Biochemist: Our target is a lysozyme, an enzyme that cuts bacterial cell walls, and the binder is a minibinder of 82 residues. Here are the two chains.
Target lysozyme: MIDEFEAVQRLSLHEGIRLQPYRCPRGFLTIGVGRNLQTNPLSREEIKILGRRDLSSGITRQEAFFLLRGDIRRTLEKCRKEIPFFDNLDDERQYVLVDMAFNMGIGGLLKFQKMLAFIGVGNYRQAAAELLSSRYARQVRIRAERLAQTLQTGRWRL
Starting binder: MESAADVFRKLRRRFFAALDEYFMRYFSYESGDYDSDRGSDHGYYGYPSDPDRELMAEFNRMLYYLNQFMEAVLRLLLALEQ

Computed backbone of the complex, before any changes:
């Protein structure tokens, strides 16, 4: 997997960072880098480090990155557990799958059956084509283009 | 009355809140900004060959690891209080 700080920066770019609580388009209380506090409430460890349960007064950028680090680690573990070939991928292609799973959940990522099948056999051109033809790609546009390019070439570029 | 961990949390928050105000004033991190001249606002790159963006990425990496060090110190203080 790519360096954790690099993953934090890339996901912050894709998700944005908000230091005050807000409602996401689906109506969920959210903060930081895409942290949905209703579906993913603060853990006991996170409360212990933050020193508070109530984030209504906002957070710092480093507090947002602390929460994101935990979310990245949990998403990475889910990918390793649920995607048989995940550990055999290069760092950049692992990141593509983690970025997608972070965005849509591991269950949502697993529905990309054709894309995952192509990745598993190293047909990255067809895997990228499956991603770009998806409804997801129409919704997130440039994010999907970056992920597909990285999937096809093995190199991250903005 | 305040524990060492509580004092440390307060000082850590004050320090990073002050840095956030400085970056908000000069770099526009949340809005995608304004001064789009580059390298000044995202903390991430991918734009080719911008020395200011590269320097800011290095500085942000240092702050990220400084905060991880402070988290480790905080965990140690909390363990000593148990």
């Amino acid at each position: 997997m790519i360096d954790e700080f690099e993953a934090v920066q890339r996901l912050s770019l894709h998700e944005g960072i908000r230091l005050q609580p807000y409602r996401c388009p689906r109506g969920f209380l959210t903060i930081g880098v895409g942290r949905n506090l209703q579906t993913n409430p603060l853990s006991r460890e996170e409360i212990k480090i933050l020193g508070r349960r109530d984030l209504s007064s906002g957070i710092t950028r480093q507090e947002a990155f602390f929460l994101l680090r935990g979310d990245i680690r949990r998403t990475l573990e889910k990918c390793r557990k649920e995607i048989p070939f995940f550990d055999n991928l290069d760092d950049e292609r692992q990141y593509v799958l983690v970025d997608m799973a972070f965005n849509m959940g591991i269950g949502g990522l697993l529905k990309f059956q054709k894309m995952l099948a192509f990745i598993g056999v190293g047909n990255y051109r067809q895997a990228a084509a499956e991603l770009l033809s998806s409804r997801y790609a129409r919704q997130v546009r440039i994010r999907a283009e970056r992920l597909a390019q990285t999937l096809q070439t093995g190199r991250w570029r903005l | 009355m305040e524990s060492a961990a509580d004092v440390f949390r307060k000082l850590r928050r004050r320090f990073f809140a002050a840095l956030d105000e400085y970056f908000m004033r000069y770099f526009s991190y949340e809005s995608g900004d304004y001064d789009s001249d580059r390298g000044s606002d995202h903390g991430y790159y991918g734009y080719p060959s911008d020395p200011d963006r590269e320097l800011m990425a290095e500085f942000n990496r240092m702050l990220y690891y400084l905060n991880q060090f402070m988290e480790a110190v905080l965990r140690l203080l909390l363990a000593l209080e148990q």
How does the starting design sit?

Structural biologist: Two binder helices do most of the work. On helix 1, R9 and R12 hydrogen-bond to the backbone of target K48 and I49, R13 pairs with target E63, and D20 hydrogen-bonds to the backbone of target R61. On helix 2, R61 pairs with target D3, Y64 lies over target F5, V8 and F65, E71 pairs with target R69, and L74 and L78 cover target I49 and K48. Y44, in the loop between, packs against target L13 and L158. All of this is modelled, and so is every binding outcome we discuss; any of it could be mistaken.

Biochemist: I only have budget for variants that improve binding. Does the first trial, E71A with L78E on helix 2, qualify?

Structural biologist: It doesn't; predicted binding drops sharply, and the template stays as it is. E71 packs on target F66 and pairs with target R69, while L78 packs on target K48. The model finds no trustworthy placement for the double variant. Alanine cannot replace E71's charge, which may contribute, but the two edits can't be separated.

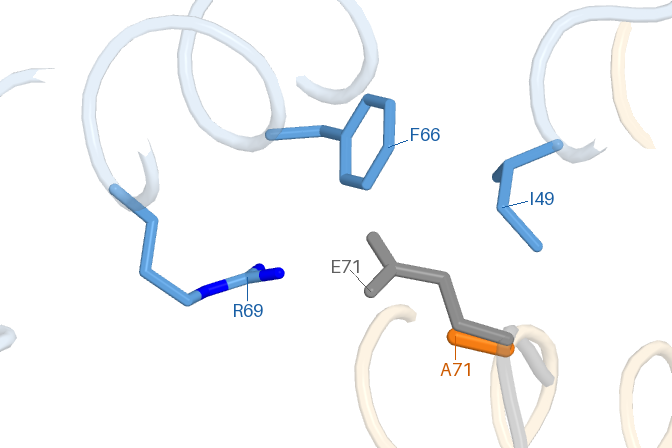
E71A, with the new side chain in orange over the old one in gray, laid onto the earlier pose beside target I49, F66 and R69 in blue. The close-ups each come from a single predicted structure, whose polar contacts are dashed; a bond that most other predictions lack is treated as absent in the text.

Biochemist: Next is G46M, in the loop. Is it a gain or a loss for binding, in your view?

Structural biologist: Seemingly a loss, a plain one in the predictions, so G46 stays. Neither glycine nor methionine holds a lasting contact with the target. The binder shifts, and N67 gains a hydrogen bond to the backbone of target Q62. That should help if anything, so the contacts don't explain the result.

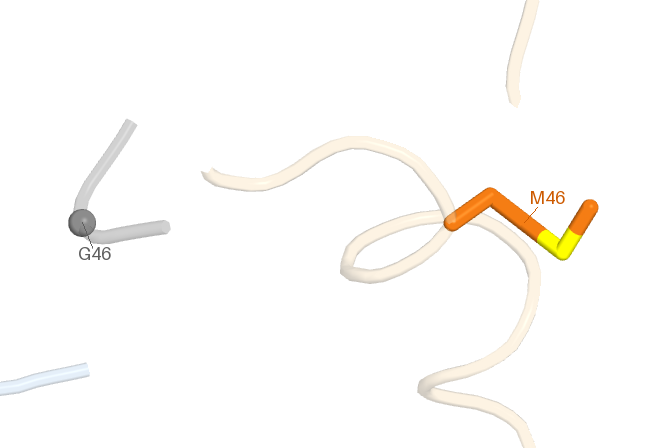
G46M, with the old binder laid onto the new pose and no target residue close enough to draw.

Biochemist: Thinking about R9K on helix 1. Worth it?

Structural biologist: Probably not; binding is predicted to fall a long way, and the template keeps R9. Lysine still packs on target G51 but loses arginine's hydrogen bond to the backbone of target K48. The pose also moves, and R13 no longer packs on target E63. Both side chains are positive, so I infer that arginine's larger hydrogen-bonding group matters here, not charge alone.

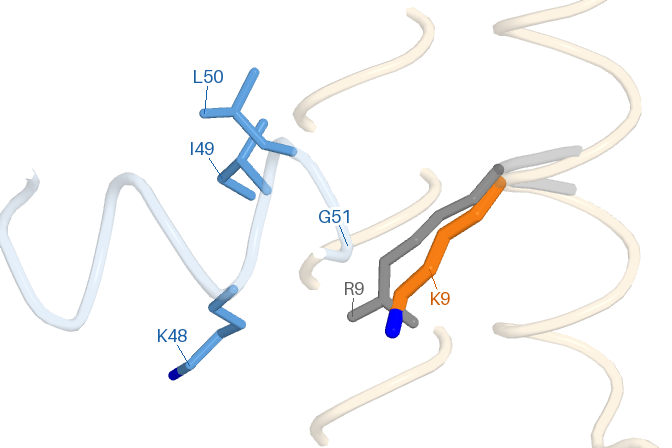
R9K beside target K48, I49, L50 and G51.

Biochemist: What is the expected binding outcome of Y44Q, in the loop?

Structural biologist: Probably diminished binding, by a plain margin, so Y44 stays. The tyrosine packs on target L13 and L158; glutamine makes no lasting contact. After a shift, R13 hydrogen-bonds to the backbone of target G58 and F23 packs on target R61, yet the prediction is still worse. A likely reason is that a polar side chain is a poor substitute for an aromatic ring against two leucines.

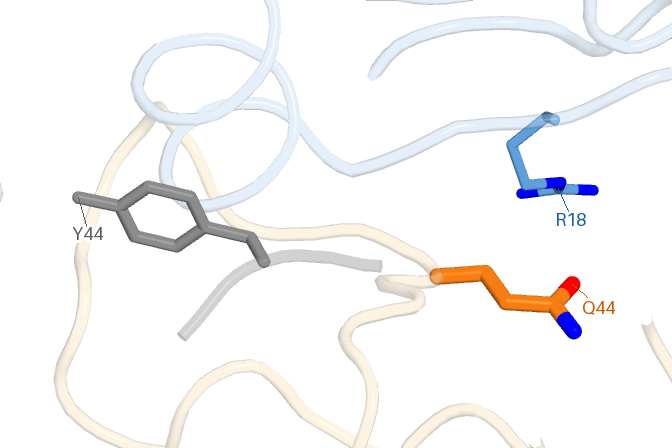
Y44Q, with the old binder laid onto the new pose and target R18 drawn.

Biochemist: Is Y64F, on helix 2, a gain-of-affinity substitution?

Structural biologist: No, predicted affinity is about unchanged, and the template keeps Y64. The tyrosine hydrogen-bonds to target E4 and R69 and packs on target F5, V8 and F65. Phenylalanine gives up the hydrogen bonds but keeps the packing, and now lies against E4 and R69 as well. Nearby, Y65 gains a hydrogen bond to target D3. The retained aromatic ring probably accounts for much of the tolerance.

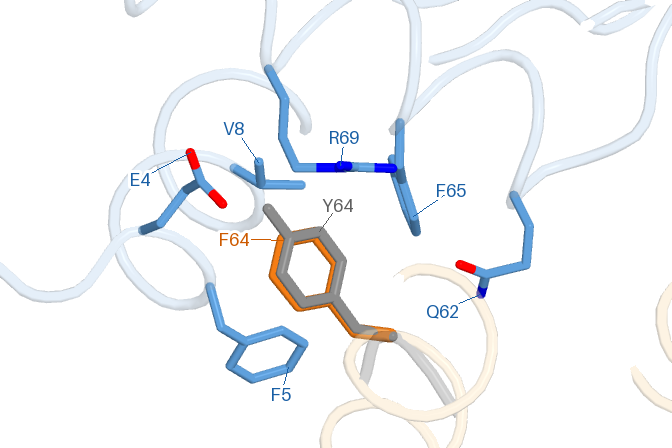
Y64F beside target E4, F5, V8, Q62, F65 and R69.

Biochemist: Would L74F, further along helix 2, make the binder better?

Structural biologist: Probably not; it looks plainly worse in the predictions, so L74 stays. Both side chains pack on target I49. Around them, Y47 reaches target L13 and Y65 bonds to target D3, but R9 loses its hydrogen bond to the backbone of target K48 and Y44 leaves L13. Perhaps the bulkier ring disturbs its surroundings.

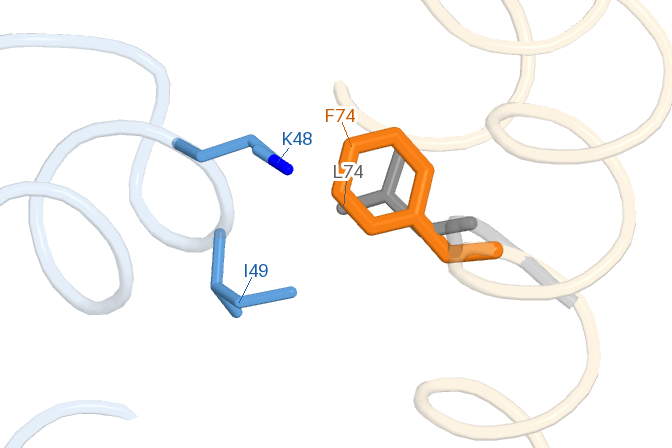
L74F beside target K48 and I49.

Biochemist: Back to my budget: does R61K with L74Y, both on helix 2, qualify?

Structural biologist: It doesn't; predicted binding goes far down, and neither edit is kept. The binder's R61 pairs with target D3 and packs on target F5, while L74 covers target I49. The model can't place the variant reliably. Lysine keeps the positive charge, so lost charge is not the explanation, and the pair doesn't reveal which edit does the harm.

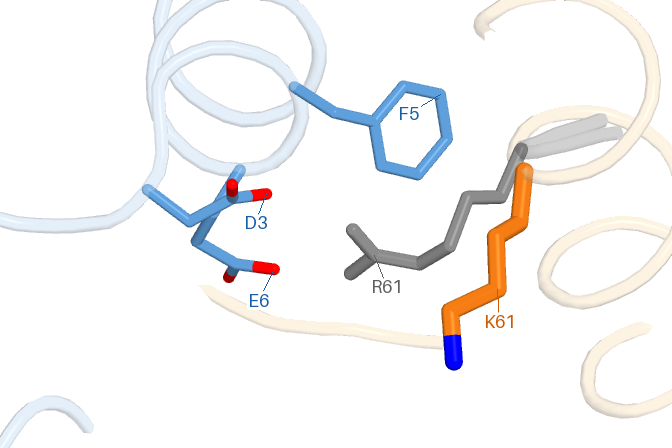
R61K, laid onto the earlier pose beside target D3, F5 and E6.

Biochemist: And D20Q on helix 1 with Y44D in the loop: gain or loss?

Structural biologist: Seemingly a loss, and a large one by prediction; the template is unchanged. D20 packs on target T60 and R61 and hydrogen-bonds to the R61 backbone, while Y44 packs on target L13 and L158. No dependable pose emerges for the variant. Y44D puts a charge where a ring faced leucines, a plausible problem, but D20Q could be equally responsible.

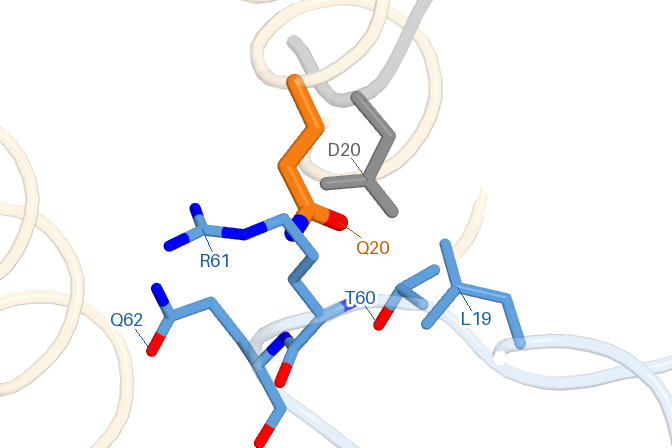
D20Q, laid onto the earlier pose beside target L19, T60, R61 and Q62.

Biochemist: Thinking about R61V in the binder, on its own this time. Worth it?

Structural biologist: Probably not; a large fall in binding is predicted, and R61 stays. Valine has no charge to pair with target D3, and it is too short to replace all of arginine's reach. The lost charge is a reasonable suspect, although the variant's pose is too uncertain to show what replaces the old contacts.

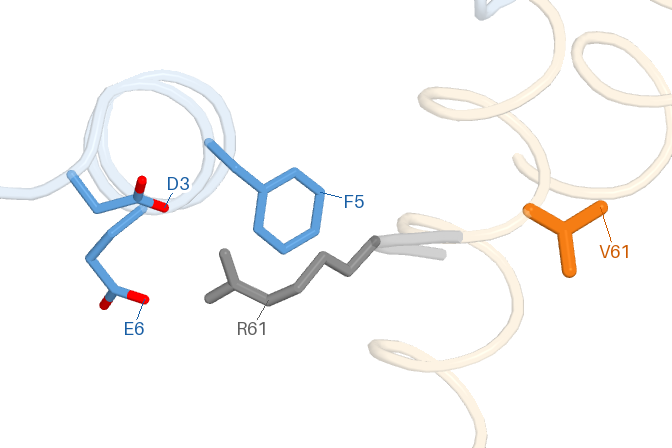
R61V, laid onto the earlier pose beside target D3, F5 and E6.

Biochemist: What should we expect from R9K combined with L74M?

Structural biologist: Probably much diminished binding, so both original residues remain. R9 bonds to the backbone of target K48 and L74 packs on target I49, but the variant gets no reliable pose. R9K alone is already predicted to be very harmful, so this trial can't tell us whether methionine at 74 is acceptable.

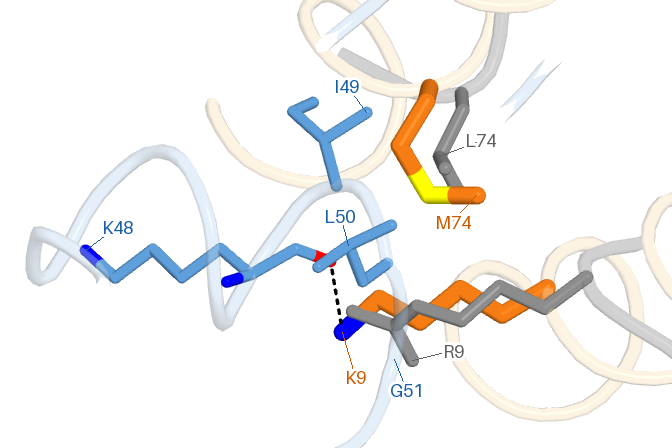
R9K and L74M beside target K48, I49, L50 and G51.

Biochemist: Is Y29N with E71L, one loop edit and one on helix 2, a gain in affinity?

Structural biologist: No, predicted affinity is greatly reduced; the template keeps Y29 and E71. Y29 only grazes target I17, and asparagine holds nothing there. Leucine at 71 still packs on target F66 but cannot pair with target R69. With the pose shifted, Q68 bonds to R69 while R75 brings a second positive charge near it. Losing E71's negative charge probably hurts, though Y29N may contribute.

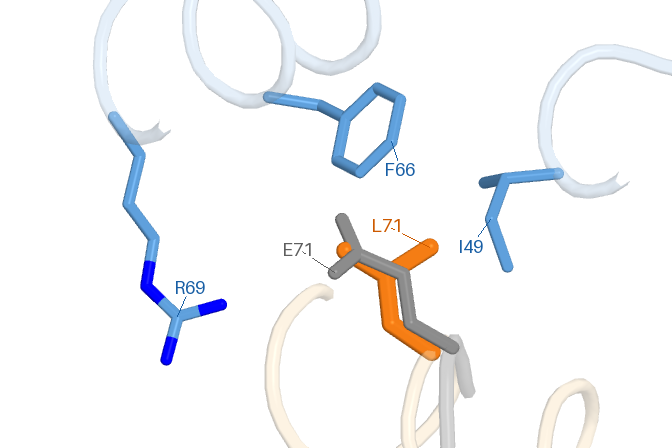
E71L beside target I49, F66 and R69.

Biochemist: Would E30L in the loop, together with L78R on helix 2, make the binder better?

Structural biologist: Probably not; it looks far worse in the predictions, and the template stands. E30 has no lasting contact, whereas L78 packs on target K48. The variant's pose can't be trusted. Arginine would bring like charge towards K48, but the earlier pair with glutamate at 78 fails too, so losing leucine's greasy surface is the broader suspicion. Neither trial isolates it.

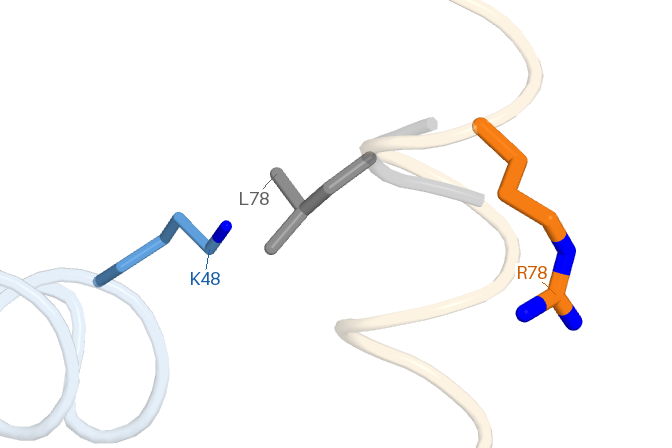
L78R, laid onto the earlier pose beside target K48.

Biochemist: Does N60D, on helix 2, qualify for my budget?

Structural biologist: It qualifies; predicted binding goes plainly up, and D60 joins the template. N60 only brushes target F5 and R61. Aspartate pairs with target R61, hydrogen-bonds to target Q62 and packs on F5 and F65. The pose shifts: Y65 now bonds to target D3 and packs on F5, E71 also packs on target I49, and Y44 leaves target L13. A negative charge facing a positive one is the likely benefit.

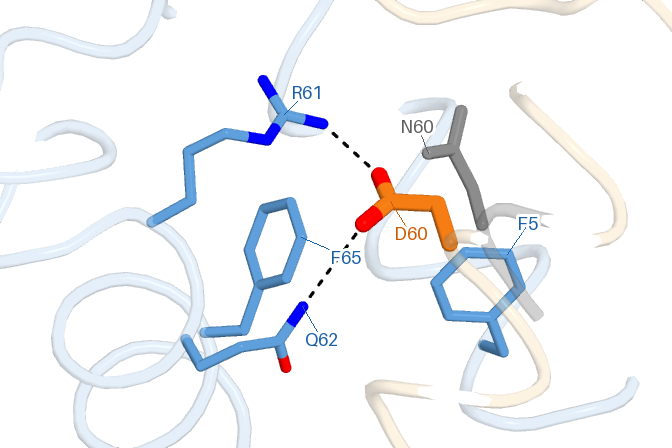
N60D beside target F5, R61, Q62 and F65.

Biochemist: On that new template, is D33S with Y44K, both in the loop, a gain or a loss?

Structural biologist: Seemingly neither; the prediction is about level, so the edits are not carried forward. D33 and Y44 have no lasting contacts in this template. S33 comes near target E15 and G16, K44 holds nothing, and Y34 packs on target I142. Against that, Y65 loses its contacts with target D3 and F5. These changes may roughly cancel.

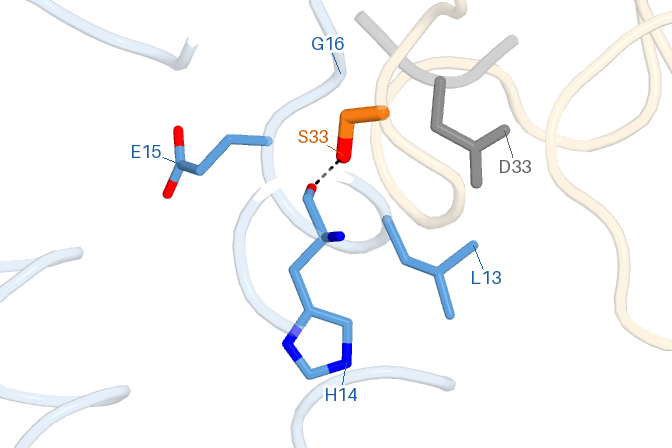
D33S, with the old binder laid onto the new pose beside target L13, H14, E15 and G16.

Biochemist: Thinking about A57Y, on helix 2. Worth it?

Structural biologist: Probably not; a large drop in binding is predicted, so A57 stays. The alanine just grazes target F5 and Q9. The model gives no dependable pose for tyrosine here, so the contacts offer no explanation.

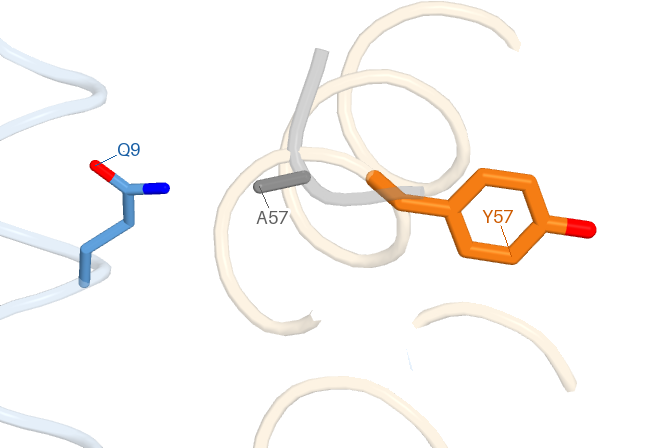
A57Y, laid onto the earlier pose beside target Q9.

Biochemist: What is the expected outcome of D33L with Y64L?

Structural biologist: Probably much diminished binding, and the template keeps D33 and Y64. Residue 33 makes no lasting contact either way. Leucine at 64 packs on target F5, F65 and R69, but the hydrogen bond to target E4 and the packing on V8 go, as does Y65's bond to target D3. Since Y64F is roughly neutral, the missing aromatic ring is a fair suspect, with D33L as a possible partner in the loss.

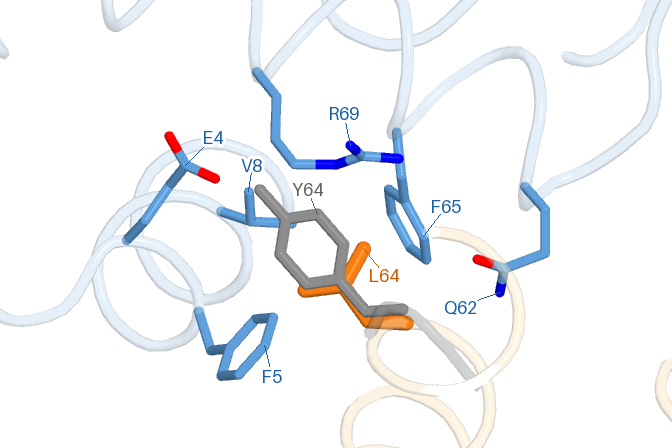
Y64L beside target E4, F5, V8, Q62, F65 and R69.

Biochemist: Is P51E with A57Y, both on helix 2, a gain-of-affinity combination?

Structural biologist: Yes, predicted affinity plainly improves, and both edits enter the template beside D60. Y57 packs on target F5 and Q9 and hydrogen-bonds to target E6. D60 also bonds to Q9, R12 packs on target I49 and Y45 on target L19, though Y65 leaves F5. Y57's ring and hydroxyl plausibly suit this mixed patch. Yet A57Y alone does badly, so the credit belongs to the pair. E51 touches nothing lasting, and the contacts don't show how it helps.

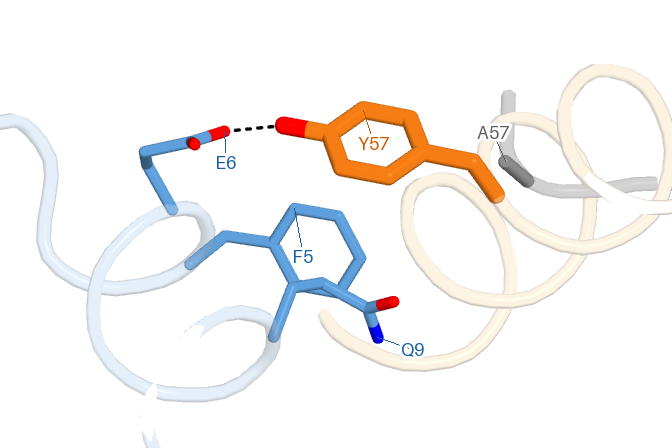
A57Y beside target F5, E6 and Q9.

Biochemist: Would G43L, in the loop, make this template better?

Structural biologist: Probably not; it looks about unchanged in the predictions, so G43 stays. Neither glycine nor leucine makes a lasting contact with the target, and no other contact changes. That fits a flat result.

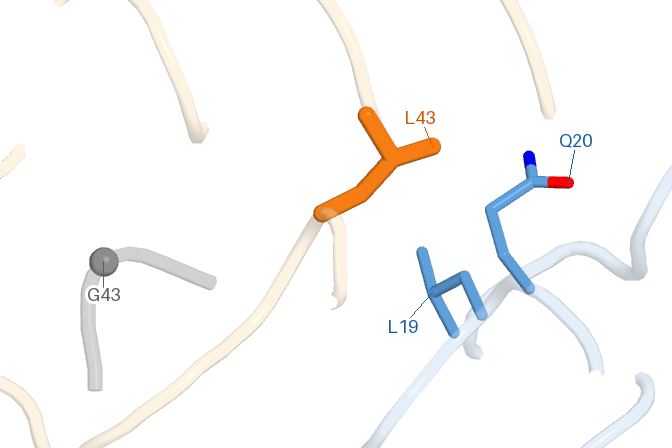
G43L, with the old binder laid onto the new pose beside target L19 and Q20.

Biochemist: Does D20N, on helix 1, earn a place in the budget?

Structural biologist: It doesn't; predicted binding goes plainly down, and D20 stays. Asparagine loses the packing on target T60 and R61 and the hydrogen bond to the R61 backbone. In the shifted pose, R9 bonds to the backbone of target I49, R13 packs on T60 and Y64 bonds to target R69, but R12 lets go of I49 and R13 of target R52. Losing a negative charge near R61 is a likely factor.

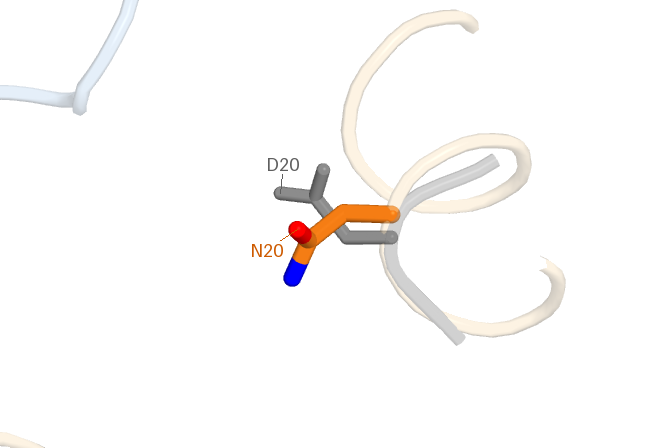
D20N, with the old binder laid onto the new pose and no target residue close enough to draw.

Biochemist: So which design is the overall best?

Structural biologist: The one carrying N60D, P51E and A57Y, predicted to bind far better than the start.
Best binder: MESAADVFRKLRRRFFAALDEYFMRYFSYESGDYDSDRGSDHGYYGYPSDEDRELMYEFDRMLYYLNQFMEAVLRLLLALEQ

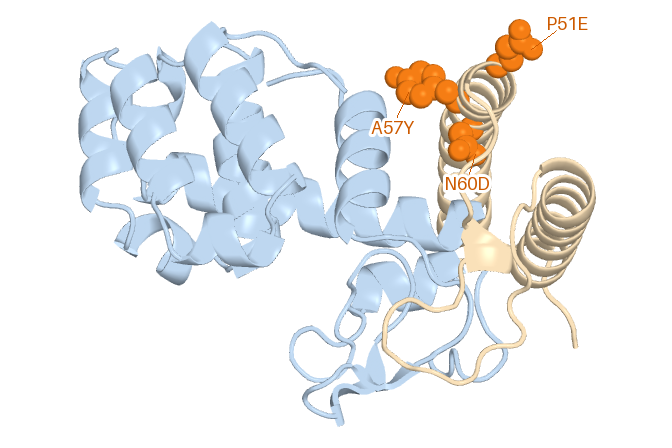
The whole final complex, with the target in pale blue, the binder in pale orange and the side chains that differ from the start as orange spheres.

Biochemist: What does this target want from a binder?

Structural biologist: On helix 1, the predictions favor arginine at 9, reaching the backbone of target K48, and aspartate at 20, beside target T60 and R61. Lysine at 9 and asparagine at 20 both do worse alone.

On helix 2, they favor arginine at 61 for target D3 and F5, and aspartate at 60 for target R61. Position 64 wants an aromatic ring over F5, V8 and F65; its hydroxyl seems dispensable. Tyrosine at 57 suits F5, E6 and Q9, but only with P51E has it paid off. Leucine at 74 beats phenylalanine against I49. Keeping glutamate at 71 for R69 and leucine at 78 by K48 looks prudent, though their replacements were only tried in pairs.

In the loop, Y44Q hurts while Y44 packs on L13, yet Y44K with D33S is neutral once that contact has gone. G43L is neutral and G46M harmful, so a residue without contacts isn't automatically free to change. Avoid discarding charges that face an opposite charge, and avoid judging a new side chain apart from its neighbors.